The target is a putative conserved secreted protein from Synechococcales.

Target sequence: MTALAVIAGTGSLAVTPLVAQAAVPAAQVRALNLARNTAVTENGGLSVYRPQPCMFQTSSGGGDCLVQNDPSGYTFQFLGGSPGWPEDGSDATTETEIQISPDGRTVDSIIYNGSPR

Starting minibinder sequence: MKRRFNLFMIFEKEDKLYVINAFDVEEGEPFPVEVDVLYPDGTWEISEYEIASVEELIKKAKDAGLTLLSIDLEEYEEEE

Every structure and binding outcome here comes from computational prediction, not measurement.

Q: Trial 1 changes the binder's D to P at position 36 and D to K at position 72. These strand aspartates hydrogen-bond to target N37 and S59, respectively. What happens?

A: The variant is predicted to bind far more weakly, so the starting sequence remains the working design. It cannot be placed reliably on the target. Proline may disrupt its strand and lysine reverses a charge, but their effects cannot be separated.

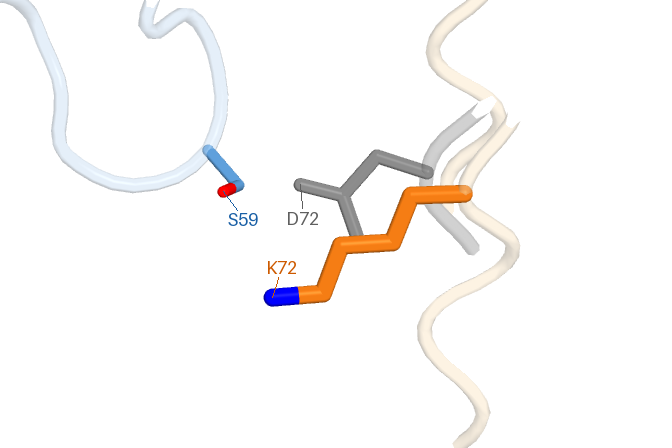
D to K at position 72, overlaid on the earlier pose near target S59, with the old side chain gray, the new one orange and the target blue. These views use one predicted model apiece and draw its polar contacts as dashes; the description keeps to bonds found in a majority of the models.

Q: Trial 2 changes F to I at position 23 and Y to L at position 39. Loop residue F23 rests against target A26 and V29, while Y39 shares a backbone hydrogen bond with target L46. How does it fare?

A: It is predicted to bind more weakly. I23 keeps target V29 but loses A26, and the backbone bond at 39 disappears as the binder shifts. Either loss could matter.

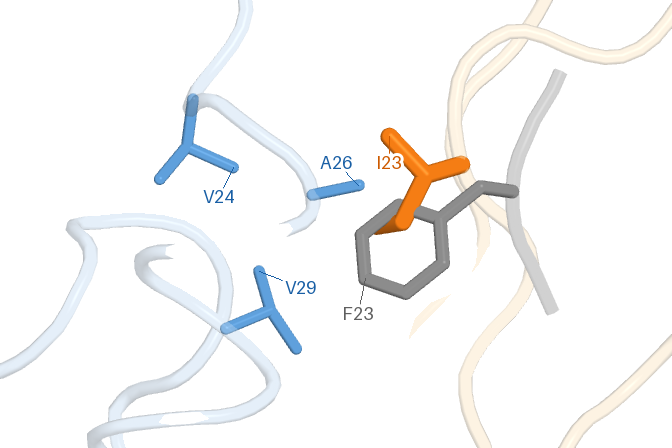
F to I at position 23, with target V24, A26 and V29.

Q: Trial 3 changes L to Y at position 38 and Y to H at position 76. L38 nestles against target N37, V40 and L46, and Y76 against target A23. What follows?

A: Weaker binding is predicted. Y38 retains only target N37, and H76 just grazes target A23. Tyrosine may be too bulky for the leucine's site, though neither substitution is tested alone.

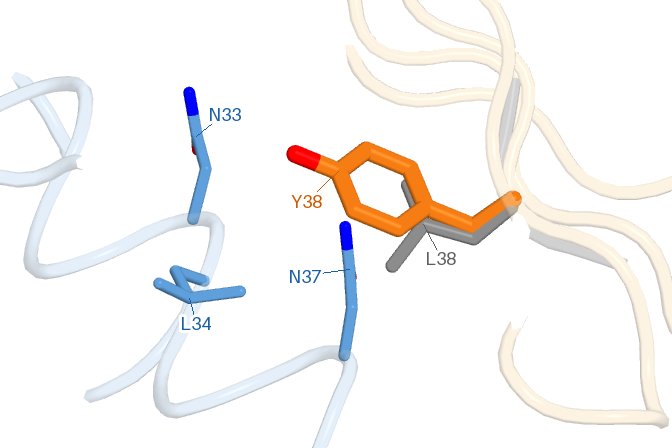
L to Y at position 38, overlaid on the new pose, with target N33, L34 and N37.

Q: Trial 4 changes N to M at position 21 and E to N at position 80. Strand residue N21 skims target V29, N33 and T58; terminal E80 makes no lasting contact. What is the effect?

A: The pair is predicted to bind more weakly. M21 settles against target N33, but binder V19 leaves target R36, and binder Y39 loses its backbone bond. The shift may cost more than the new contacts provide.

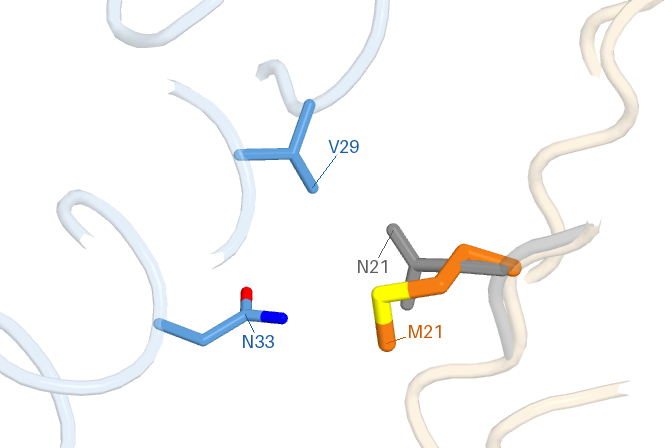
N to M at position 21, overlaid on the new pose, with target V29 and N33.

Q: Trial 5 changes F to H at position 8, in the first strand, where F8 lies against target V24, V29, T58 and S59. How does it compare?

A: It is predicted to bind more tightly and becomes the working design. H8 stays against target T58 and S59 and hydrogen-bonds to T58. As the binder shifts, its F23 reaches target R30 and its E34 forms a salt bridge with that arginine. A polar ring probably suits the hydroxyl-bearing patch, and the R30 contacts may also help.

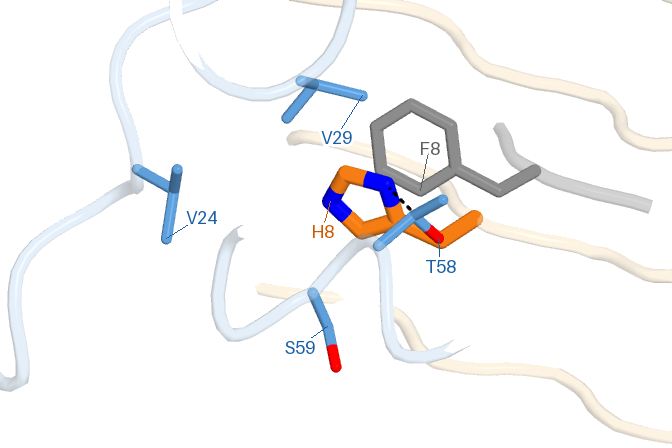
F to H at position 8, with target V24, V29, T58 and S59.

Q: Trial 6 changes N to M at position 6, a first-strand site that brushes target A23 and V24. What results?

A: This variant is predicted to bind more weakly than the working design. M6 leans on target A23 and the binder moves, but the contacts do not explain the decline.

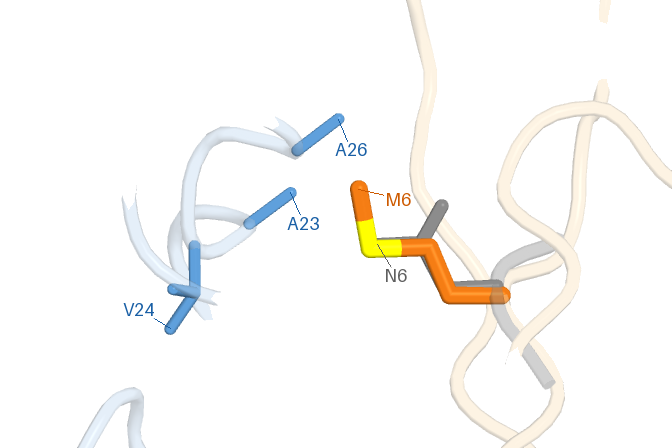
N to M at position 6, overlaid on the new pose, with target A23, V24 and A26.

Q: Trial 7 changes E to Q at position 34, in the third strand. E34 forms the salt bridge with target R30. What happens?

A: Predicted binding is far weaker. Q34 hardly reaches target R30, and binder F23 loses it too. Glutamine is similar in size but neutral, so charge probably matters here. A new salt bridge between binder D36 and target R36 does not compensate.

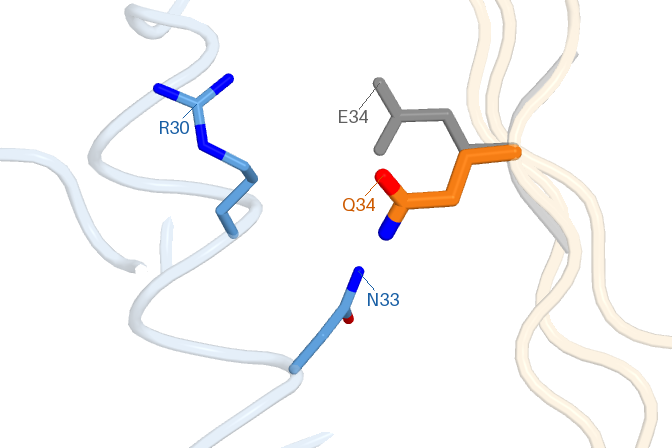
E to Q at position 34, with target R30 and N33.

Q: Trial 8 changes M to G at position 1 and N to E at position 21. M1 has no regular target partner; N21 now touches target V29 and hydrogen-bonds to target N33. What is the outcome?

A: The variant is predicted to bind far more weakly. G1 stays free and E21 keeps the asparagine's contacts, but binder F23 and E34 both lose target R30. The added charge may favor a poorer pose, though this trial does not isolate it.

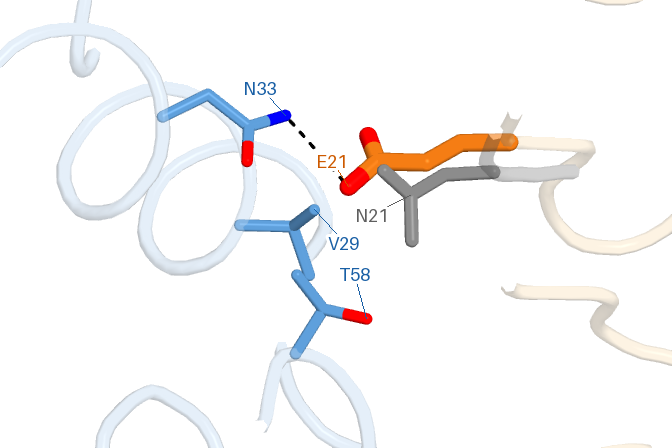
N to E at position 21, with target V29, N33 and T58.

Q: Trial 9 changes H to V at position 8 and L to V at position 69. H8 touches target T58 and S59 and hydrogen-bonds to T58; L69 lies outside the interface. How does it fare?

A: It is predicted to bind much more weakly. V8 touches target T58 without the hydrogen bond, V69 stays uninvolved, and binder F23 loses target R30. Valine, like phenylalanine, has a nonpolar side chain, which supports a role for histidine's hydrogen bond, although position 69 may contribute.

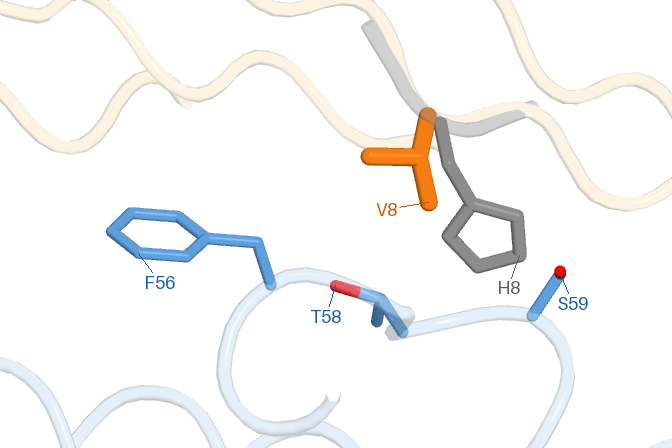
H to V at position 8, overlaid on the new pose, with target F56, T58 and S59.

Q: Trial 10 changes D to E at position 15 and E to S at position 74. Loop residue D15 grazes target L46, and strand residue E74 now only skims target A23, V24 and S59. What follows?

A: Tighter binding is predicted, and both substitutions enter the working design. E15 still grazes target L46, while S74 has no lasting contact. The pose adjusts, but no new contact explains the gain.

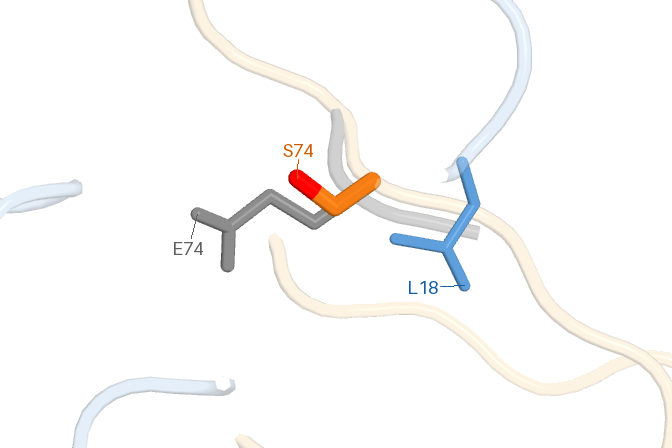
E to S at position 74, overlaid on the new pose, with target L18.

Q: Trial 11 changes E to L at position 12 and D to F at position 36. E12 has no consistent target contact, whereas D36 lies against target N33 and hydrogen-bonds to target N37. What results?

A: The pair is predicted to bind far more weakly, and no reliable bound arrangement emerges. Both replacements tried for D36 remove its hydrogen-bonding group and end this way, suggesting that it matters, though each comes with another substitution.

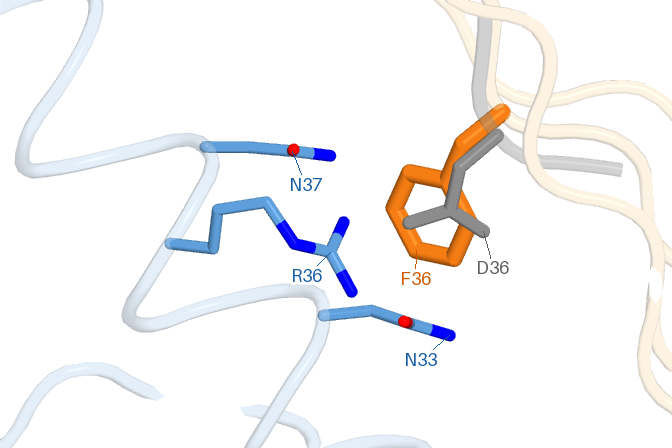
D to F at position 36, with target N33, R36 and N37.

Q: Trial 12 changes M to G at position 1 and F to Y at position 11. Neither terminal M1 nor strand residue F11 consistently touches the target. What is the effect?

A: This variant is predicted to bind more tightly and becomes the working design. The pose moves, but neither new residue engages the target, so contacts leave the gain unexplained. Because G1 is tolerated here, E21 looks the likelier cause of the decline in trial 8.

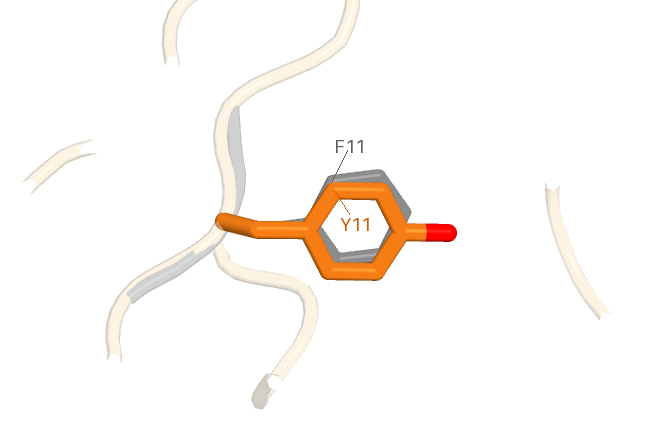
F to Y at position 11, with no target residue close enough to draw.

Q: Trial 13 changes P to S at position 40 and W to L at position 44. The loop backbone at P40 hydrogen-bonds to target L46 and S47. W44 covers target L34 and N37 and hydrogen-bonds to target T41 and the N37 backbone. How does it compare?

A: Predicted binding weakens sharply. S40 loses hold of the target, and L44 only brushes target N37. Proline's rigidity probably positions the loop, and leucine lacks tryptophan's broad ring and NH donor; either substitution could be responsible.

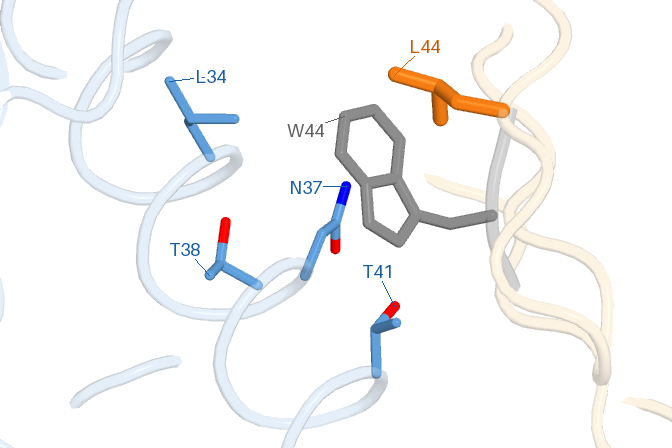
W to L at position 44, with target L34, N37, T38 and T41.

Q: Trial 14 changes L to V at position 38 and G to Y at position 42. L38 sits against target N37 and V40, and the G42 backbone hydrogen-bonds to target T41. What happens?

A: The variant is predicted to bind far more weakly. V38 keeps the leucine's partners, but Y42 loses the hydrogen bond, and binder L17 leaves target F56. Glycine may permit a close approach that tyrosine prevents, although shortening residue 38 could also hurt.

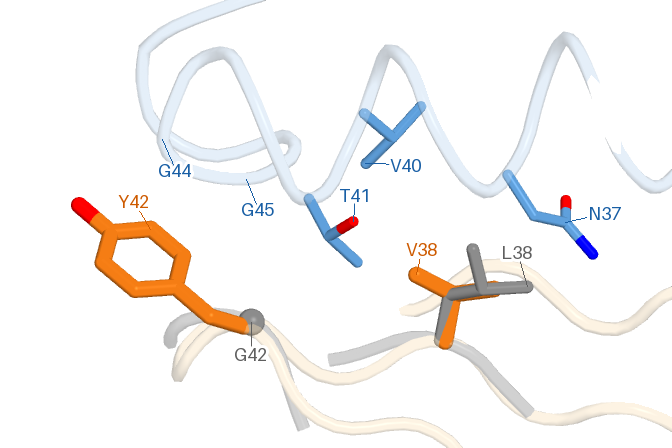
L to V at position 38 and G to Y at position 42, overlaid on the new pose, with target N37, V40, T41, G44 and G45.

Q: Trial 15 changes E to D at position 34, the salt-bridge partner of target R30. What is the outcome?

A: It is predicted to bind much more weakly. D34 makes no lasting contact, and binder F23 again loses target R30. Aspartate keeps the charge but is shorter. Together with the glutamine result, this suggests that the site needs both charge and reach.

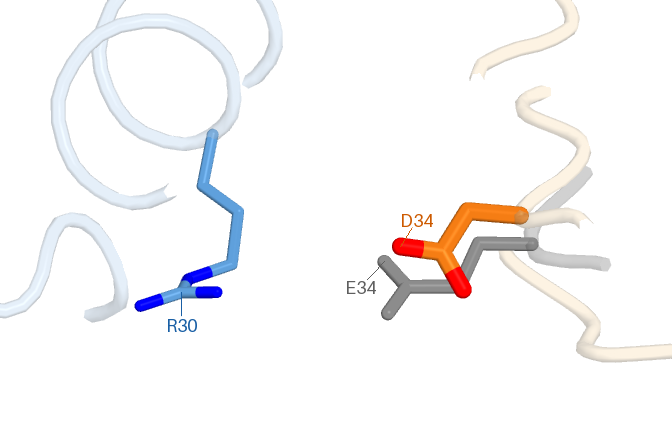
E to D at position 34, with target R30.

Q: Trial 16 changes I to L at position 71, a fifth-strand site without a regular target partner. How does it fare?

A: Predicted binding is essentially unchanged, and the working design keeps I71. L71 also stays out of the interface, which probably explains why this conservative substitution matters little.

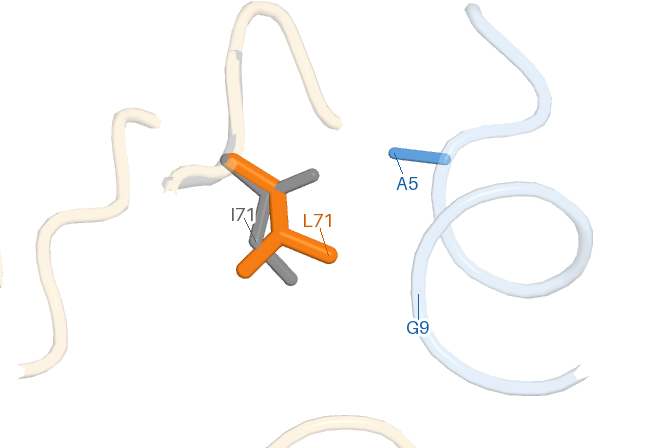
I to L at position 71, overlaid on the new pose, with target A5 and G9.

The best design is the working design from trial 12, predicted to bind far more tightly than the start, with a confidently modelled interface. It carries G1, H8, Y11, E15 and S74.

Final sequence: GKRRFNLHMIYEKEEKLYVINAFDVEEGEPFPVEVDVLYPDGTWEISEYEIASVEELIKKAKDAGLTLLSIDLSEYEEEE

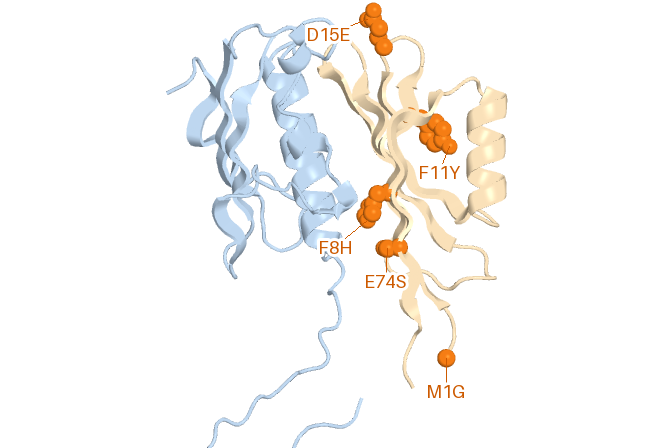
The final complex, with the target pale blue, the binder pale orange and side chains that differ from the start as orange spheres.

The predictions favor a binder with a hydrogen-bonding ring at position 8, facing target T58 and S59, and a glutamate at 34 that reaches target R30. Single substitutions support both. Paired substitutions more tentatively favor an aromatic residue at 23 against target A26, V29 and R30, a neutral amide at 21, aspartate at 36 for target N37, and leucine at 38 beside target V40. They also support keeping binder P40, G42 and W44, which hydrogen-bond along the target's helix and loop from N37 to S47. Hydrophobic binder residues I10, L17 and V19 cover target F56, L46 and R36, though no trial varies them.

The predictions argue against neutralizing or shortening binder residue 34, making 8 or 36 nonpolar, adding negative charge at 21, or crowding 38 and 42 with large rings. They also show that a new contact need not help, especially when it comes with the loss of those to target R30.